The target is a DUF3850 domain-containing protein: MEHFLKIQPQYFEEVRNGNKSFEIRKNDRDFKVGDTLYLQEYNPLAQEYTGEVVKREITYITNYAQQENYIVMAIV

The starting binder is an antibody Fv, with its heavy chain (HC) and light chain (LC) each numbered sequentially: VH: QVQLVQSGAEVKKPGSSVKVSCKASGYTFAFSSMHWVRQAPGQGLEWIGVIRVLAGDTAYNQKFKGRATITADKSTSTAYMELSSLRSEDTAVYYCARPTAPSRRTPEYSAVWGQGTLVTVSS VL: QIQLTQSPSSLSASVGDRVTITCSASSSINYIRWYQQKPGKAPKAWIYKTSNLASGVPSRFSGSGSGTDYTLTISSLQPEDFATYYCQQKSEDYLTFGGGTKVEIK

The two are predicted to dock like this:
Amino acid sequence: MEHFLKIQPQYFEEVRNGNKSFEIRKNDRDFKVGDTLYLQEYNPLAQEYTGEVVKREITYITNYAQQENYIVMAIV
Amino acid sequence: QVQLVQSGAEVKKPGSSVKVSCKASGYTFAFSSMHWVRQAPGQGLEWIGVIRVLAGDTAYNQKFKGRATITADKSTSTAYMELSSLRSEDTAVYYCARPTAPSRRTPEYSAVWGQGTLVTVSS
Amino acid sequence: QIQLTQSPSSLSASVGDRVTITCSASSSINYIRWYQQKPGKAPKAWIYKTSNLASGVPSRFSGSGSGTDYTLTISSLQPEDFATYYCQQKSEDYLTFGGGTKVEIK
């Protein structure tokens, strides 16, 4: 399954450089291990995409200690 | 360096359709959205719709919903806008446009527009 | 749907004049964009996020405003500033343009 998600520039840079290997999201898309994430960099102050994207794969999912309907996804 | 090159002018009869192309170069086509805007002679700018090329989803100005179809071909880096059931009031210059927001790596806002395609609808 | 009303629809001014163009929204918006268009050419991005100049825009241009009322100001009009200026807002994926303000140099 492929998912297309907005990600703000400060978090995009950390995912791109390898410092951030997880995403915390509301589980509104039925995310599963093995799914592909396309993280599209989006600048909310300019109300526009930057033209940068990173592709990641979900390797692990947990809702431990999260608010209802939120998950933590490990990504590579 | 970023360029959007549109197809040439068209003359159409009422009731027919037109499909305008917009070939992109100088950036990763799939990673951006492509907007379509038109301008009737002596008039202002009117937004038609947008395609988010990577996901393939679209949004349209309600005025054109049902008549406009925006598509993209990633393999040729080309966006298309088709307008059906043409009327004389559809006579306009049609533009494609790609806006991009600043990022930490590219700190400047820009928007590249195609050169425009004149579509004339007359009997 | 949000409507944008620009004022004036046209104006004439002399080189060196201070020019102010207004854009009023039918309901509150977060940011405005401005485009410059010269006759026979595609529009150019001019101002984004209300007050930020796009690449290559001279510093004599400025933008301000909030809520429903926004302005574009040219501090000292130059001959190359002859153009039509459009405001534009984005709500979700939906764009709206103002009617335009034509600036003519006397």

Every structure and binding outcome here comes from prediction, and none has been measured.

## HC Thr100Asp

Q: With the starting design as the baseline, what does an acidic side chain do at HC Thr100 in CDR-H3?

A: HC Thr100Asp is predicted to be tolerated, and the baseline stays. Threonine rests against target Thr50, whereas aspartate only grazes target Ala46 and Glu48. Hydrogen bonds to target Tyr49 disappear, perhaps offset by new ones from HC Ser33 and His35 to target Glu48.

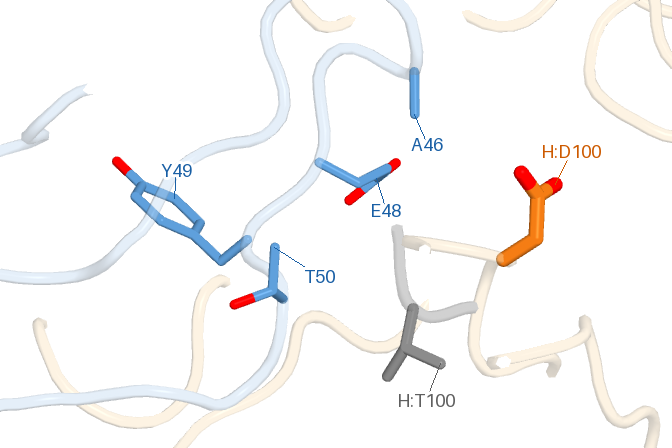
HC Thr100Asp, with the old side chain in gray, the new in orange, and target Ala46, Glu48, Tyr49 and Thr50 in blue. Only one of the repeated predictions is pictured each time, with dashes for its possible hydrogen bonds; the text goes by what most predictions agree on, which may be fewer bonds.

## HC Leu54Thr

Q: How does a smaller, more polar residue fare at HC Leu54 in CDR-H2?

A: The HC Leu54Thr mutant is predicted to bind more weakly. Leucine lies across Phe4, Tyr38, Gln40 and Val53, a largely hydrophobic patch on the target's strands. The mutant cannot be placed with confidence, but threonine probably covers this surface less well.

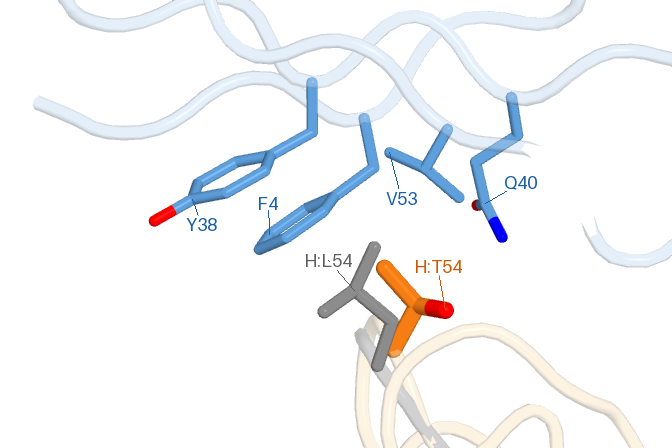
HC Leu54Thr laid onto the baseline pose, with target Phe4, Tyr38, Gln40 and Val53.

## HC Phe31Asp

Q: What if HC Phe31 in CDR-H1 becomes aspartate?

A: With HC Phe31Asp, predicted binding is reduced. The original ring leans on target Val53, and no reliable pose emerges for the mutant. A short, charged group is presumably a poor partner for valine.

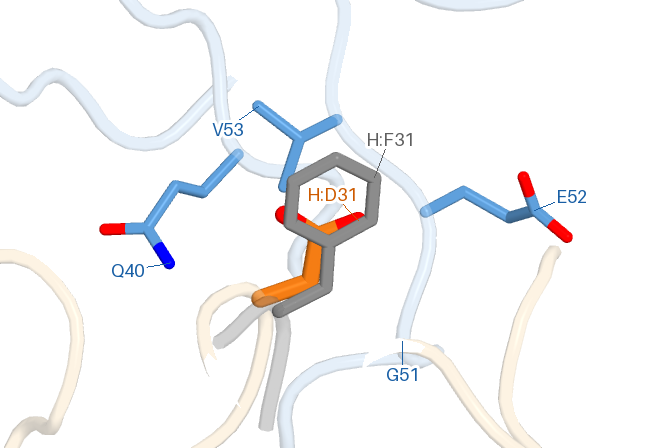
HC Phe31Asp laid onto the baseline pose, with target Gln40, Gly51, Glu52 and Val53.

## HC Arg104His

Q: Does it matter whether HC position 104 in CDR-H3 holds arginine or histidine?

A: HC Arg104His leaves predicted binding essentially unchanged and is not kept. Arginine only brushes target Gln10 in this baseline, and histidine makes no consistent contact, so there seems to be little to lose.

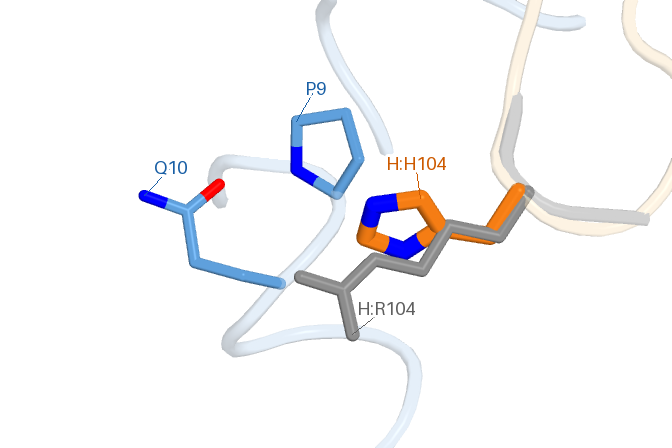
HC Arg104His with target Pro9 and Gln10.

## HC Phe31Tyr

Q: What follows from adding a hydroxyl to the ring of HC Phe31?

A: HC Phe31Tyr is about level by the score, so phenylalanine stays. Either ring sits against target Val53, suggesting that the aromatic surface matters and the hydroxyl adds little.

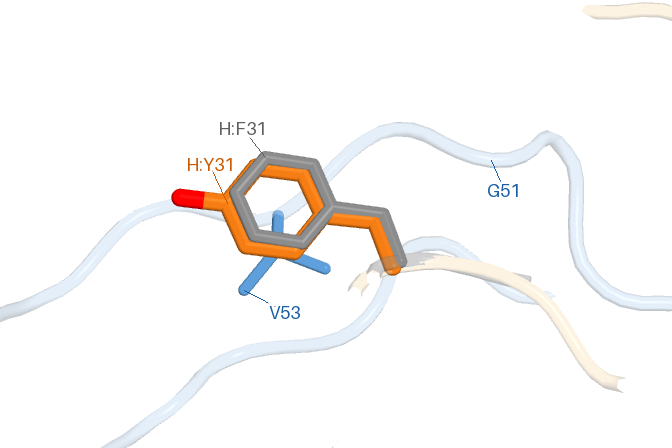
HC Phe31Tyr with target Gly51 and Val53.

## HC Leu54Asp

Q: How does the interface respond to a negative charge at HC Leu54?

A: HC Leu54Asp is predicted to be damaging. The mutant's pose is uncertain, so its contacts are unknown. Leucine's place against target Phe4, Tyr38, Gln40 and Val53 probably offers a carboxylate too little in return for shedding its water.

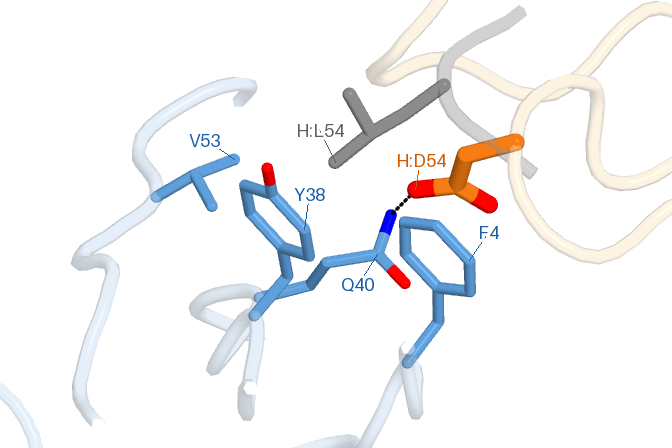
HC Leu54Asp with target Phe4, Tyr38, Gln40 and Val53.

## HC Pro102His

Q: What happens when histidine replaces HC Pro102 in CDR-H3?

A: HC Pro102His is far inferior by the score. The proline's backbone hydrogen-bonds to target Asn43, while the mutant has no dependable pose. Proline restricts backbone geometry, so it may hold this loop in a shape that fits the target.

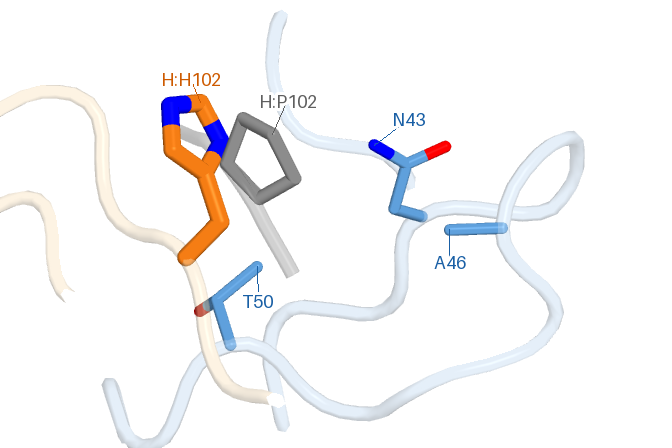
HC Pro102His with target Asn43, Ala46 and Thr50.

## HC Leu54Lys

Q: Lysine has a hydrocarbon stem and a positive tip, so how does it do at HC Leu54?

A: Predicted binding is greatly reduced by HC Leu54Lys. No trustworthy pose shows what replaces leucine's packing. A flexible, charged side chain is likely a poor match for the patch around target Phe4 and Val53.

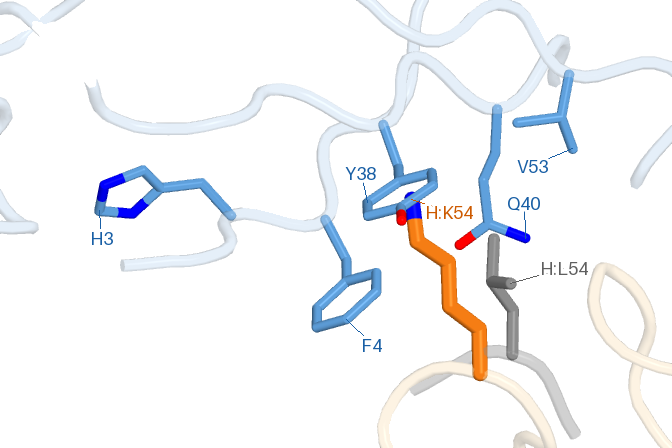
HC Leu54Lys laid onto the baseline pose, with target His3, Phe4, Tyr38, Gln40 and Val53.

## HC Arg105Asp

Q: What does reversing the charge of HC Arg105 in CDR-H3 do?

A: The HC Arg105Asp mutant is predicted to bind about as tightly as the baseline, which stays. Arginine lies against the like-charged target Arg16. Aspartate forms a salt bridge with that residue but also meets target Glu52, so one repulsion may simply replace another.

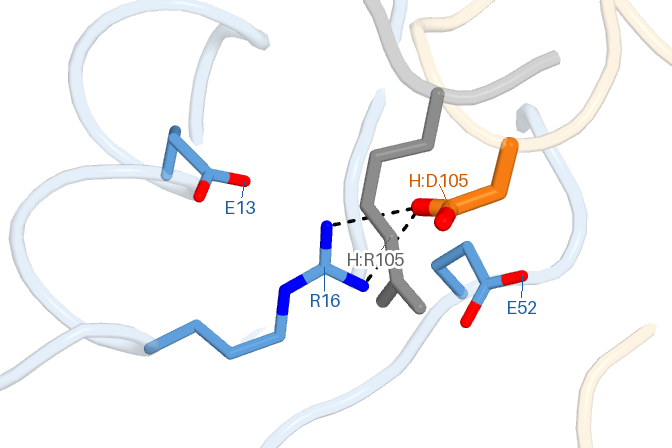
HC Arg105Asp with target Glu13, Arg16 and Glu52.

## HC Pro99Phe

Q: How does an aromatic residue fare in place of HC Pro99 in CDR-H3?

A: HC Pro99Phe is superior by the score and joins the baseline. Proline presses on target Glu48, while phenylalanine only skims it and target Tyr49. LC Lys90 gains packing against target Glu48, but HC Arg52 lets go of target Tyr49, and LC Arg33 loses its hydrogen bond to the backbone of target Ala46. These contacts do not explain the gain.

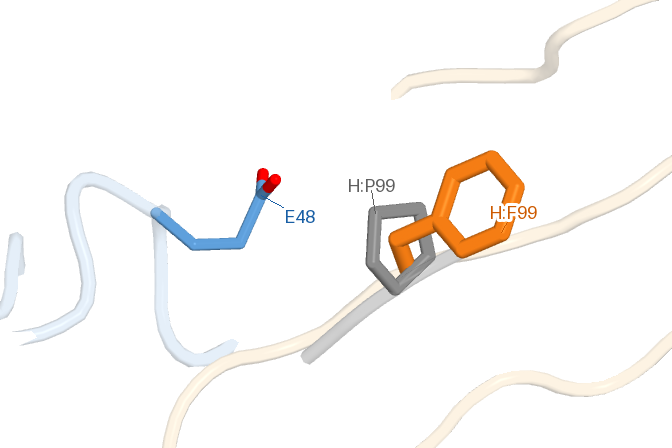
HC Pro99Phe with target Glu48.

## LC Lys90Glu

Q: What if LC Lys90 in CDR-L3 becomes glutamate?

A: LC Lys90Glu reduces predicted binding. Lysine packs against target Glu48 and forms a salt bridge with it, whereas glutamate puts like charges side by side. That repulsion is the likely cause, although other contacts shift too, with LC Asn30 reaching target Leu45 and CDR-H3 losing contacts with target Asn43.

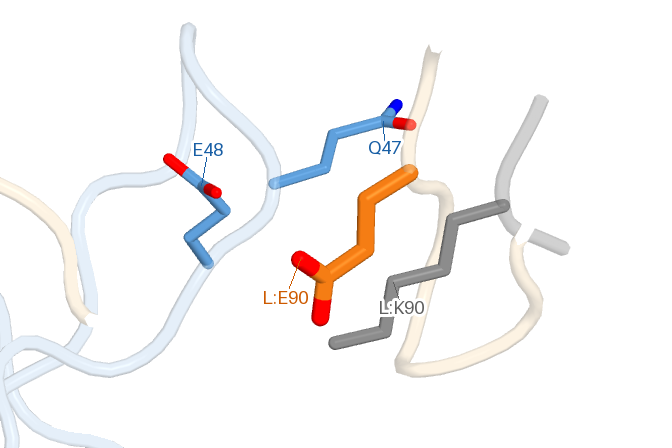
LC Lys90Glu with target Gln47 and Glu48.

## HC Thr100Leu

Q: What does a larger, hydrophobic side chain do at HC Thr100?

A: HC Thr100Leu is predicted to be advantageous and is carried forward. Leucine keeps the contact with target Thr50 and extends to Gly51 in the same loop. HC Arg52 regains target Tyr49 and LC Asn30 hydrogen-bonds to the backbone of target Leu45, though contacts with target Asn43 and Gln47 drop away. Broader packing on the loop may contribute, alongside these shifts.

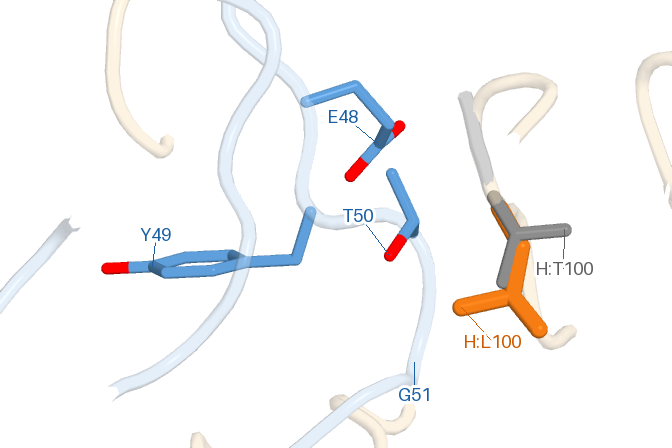
HC Thr100Leu with target Glu48, Tyr49, Thr50 and Gly51.

## HC Ala55Leu

Q: And what does leucine do in place of HC Ala55 in CDR-H2?

A: The HC Ala55Leu mutant is predicted to bind much more weakly. Both residues touch target Phe4, but neighbouring HC Leu54 now loses target Tyr38 and Gln40, and HC Arg52 stops packing against target Tyr49. The added bulk appears to displace CDR-H2, and new contacts, such as HC Phe31 with target Tyr38, do not make up for it.

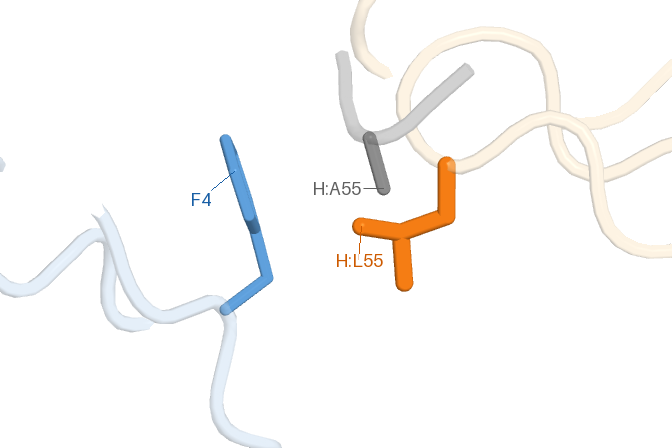
HC Ala55Leu with target Phe4.

## HC Phe31Thr

Q: How does threonine, with its methyl and hydroxyl groups, compare with HC Phe31?

A: HC Phe31Thr is inferior by the score. Threonine still touches target Val53 and adds a hydrogen bond to the backbone of target Gly51. That bond is apparently worth less than the broad ring that phenylalanine and tyrosine share.

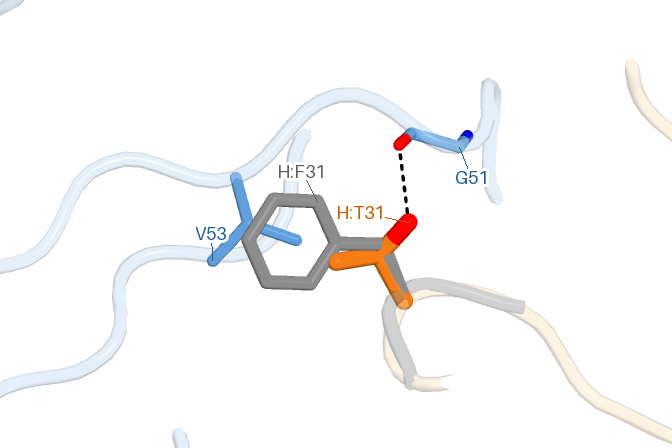
HC Phe31Thr with target Gly51 and Val53.

## HC Leu54Arg

Q: What comes of placing arginine at HC Leu54?

A: Predicted binding is reduced with HC Leu54Arg. Arginine forms a salt bridge with target Glu2, but of leucine's partners it keeps only target Phe4. HC Arg52 and Ala55 lose their contacts, while HC Phe31 gains target Phe4, Tyr38 and Gln40. The charge pair seems a poor trade for CDR-H2's original packing.

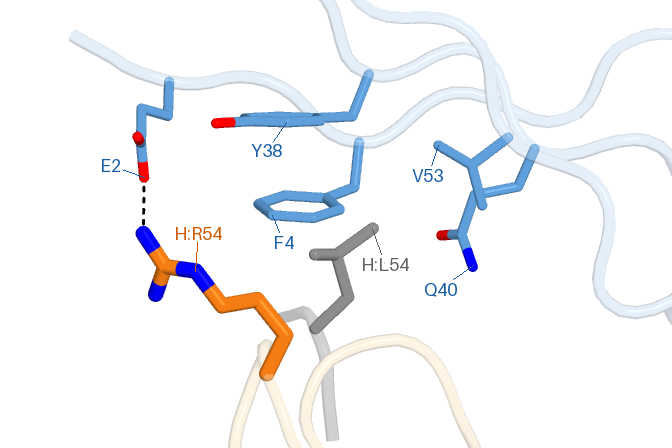
HC Leu54Arg with target Glu2, Phe4, Tyr38, Gln40 and Val53.

## HC Ala101Val

Q: What is the effect of a branched side chain at HC Ala101 in CDR-H3?

A: HC Ala101Val is predicted to be damaging. Alanine contacts target Glu48 and makes a backbone-to-backbone hydrogen bond with target Tyr49. Valine keeps the first contact and adds target Thr50, but the backbone bond disappears, as does the hydrogen bond from HC Arg52 to the same tyrosine. Branching so near the main chain may prevent a close approach.

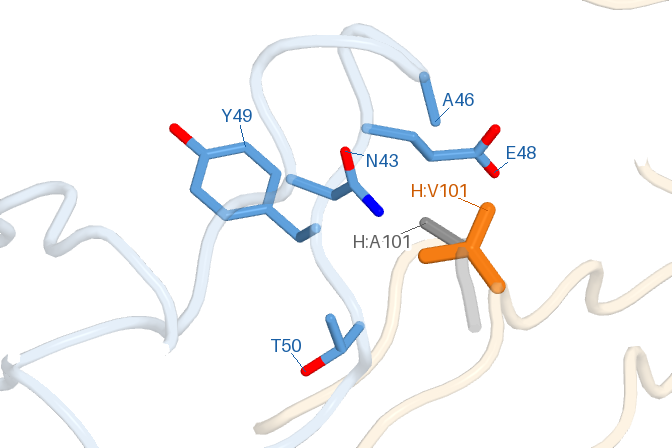
HC Ala101Val with target Asn43, Ala46, Glu48, Tyr49 and Thr50.

## HC Arg104Tyr

Q: What happens when tyrosine replaces HC Arg104?

A: The HC Arg104Tyr mutant is predicted to bind more tightly and becomes the baseline. Arginine, by this stage, touches target Glu13 and forms a salt bridge with it. Tyrosine instead lies along the target's helical Pro9, Gln10 and Glu13, and its backbone hydrogen-bonds to target Glu41. HC Arg105 takes over the salt bridge and HC Ala101 and Pro102 recover target Asn43, while LC Lys90 loses its bridge to target Glu48. The large ring probably covers the helix better than arginine or histidine does.

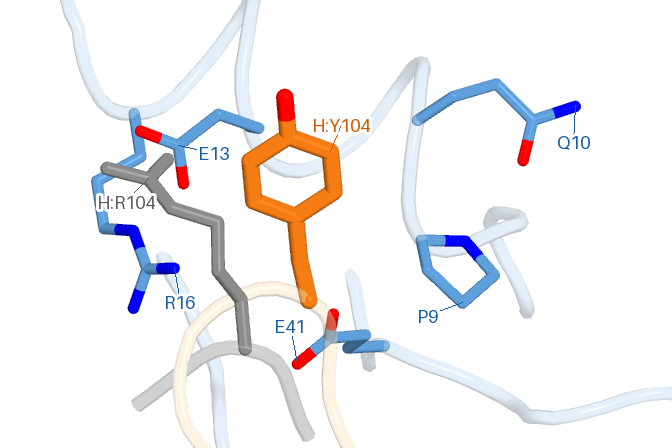
HC Arg104Tyr with target Pro9, Gln10, Glu13, Arg16 and Glu41.

## HC Pro102Gln

Q: How does glutamine fare at HC Pro102?

A: HC Pro102Gln sharply reduces predicted binding. The backbone hydrogen bond to target Asn43 survives, HC Leu100 gains contact with target Gly51, and target Glu48 switches its salt bridge from LC Arg33 to LC Lys90. Such shifts hardly explain so large a drop. As with histidine, losing proline's constraint on the loop is a plausible cause.

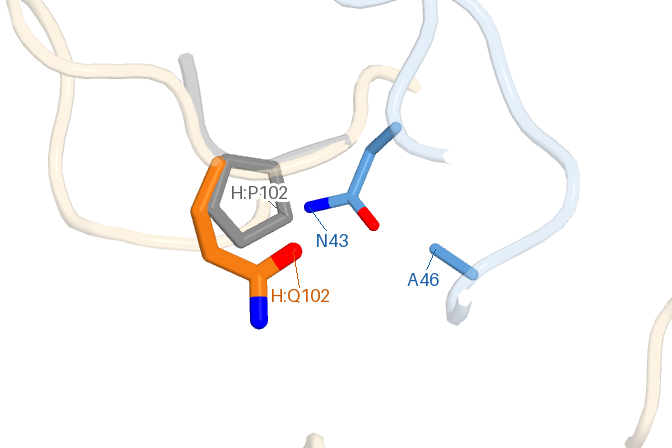
HC Pro102Gln with target Asn43 and Ala46.

## The design and its target

The best design carries HC Pro99Phe, Thr100Leu and Arg104Tyr. It is far superior to the start by the score, and its interface is predicted with moderate confidence.

Its sequence is: VH: QVQLVQSGAEVKKPGSSVKVSCKASGYTFAFSSMHWVRQAPGQGLEWIGVIRVLAGDTAYNQKFKGRATITADKSTSTAYMELSSLRSEDTAVYYCARFLAPSYRTPEYSAVWGQGTLVTVSS VL: QIQLTQSPSSLSASVGDRVTITCSASSSINYIRWYQQKPGKAPKAWIYKTSNLASGVPSRFSGSGSGTDYTLTISSLQPEDFATYYCQQKSEDYLTFGGGTKVEIK

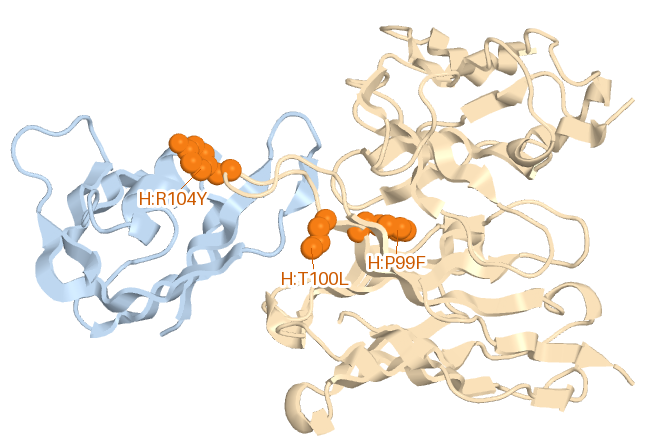
The whole final complex, with the target in pale blue, the binder in pale orange and the side chains that differ from the start as orange spheres.

On the target's strands, the predictions favor hydrophobic cover: leucine at HC 54 over target Phe4, Tyr38, Gln40 and Val53, a small alanine beside it at HC 55, and an aromatic ring at HC 31 against target Val53.

In CDR-H3, they favor leucine at HC 100 against target Thr50 and tyrosine at HC 104 along the target's helix. Between these, HC Ala101 and Pro102 supply backbone hydrogen bonds to target Tyr49 and Asn43, and seem to need small size and rigidity respectively. Phenylalanine is preferred to proline at HC 99 for unclear reasons, while HC 105 accepts arginine or aspartate. Near target Glu48, the predictions favor basic side chains, supplied by LC Arg33 and Lys90.

The predictions disfavor polar or charged residues at HC 54, loss of the ring at HC 31, extra bulk at HC 55 or 101, replacement of HC Pro102, and an acid at LC 90. Where a new hydrogen bond or salt bridge comes at the cost of hydrophobic cover on the target's strands, they favor keeping the cover.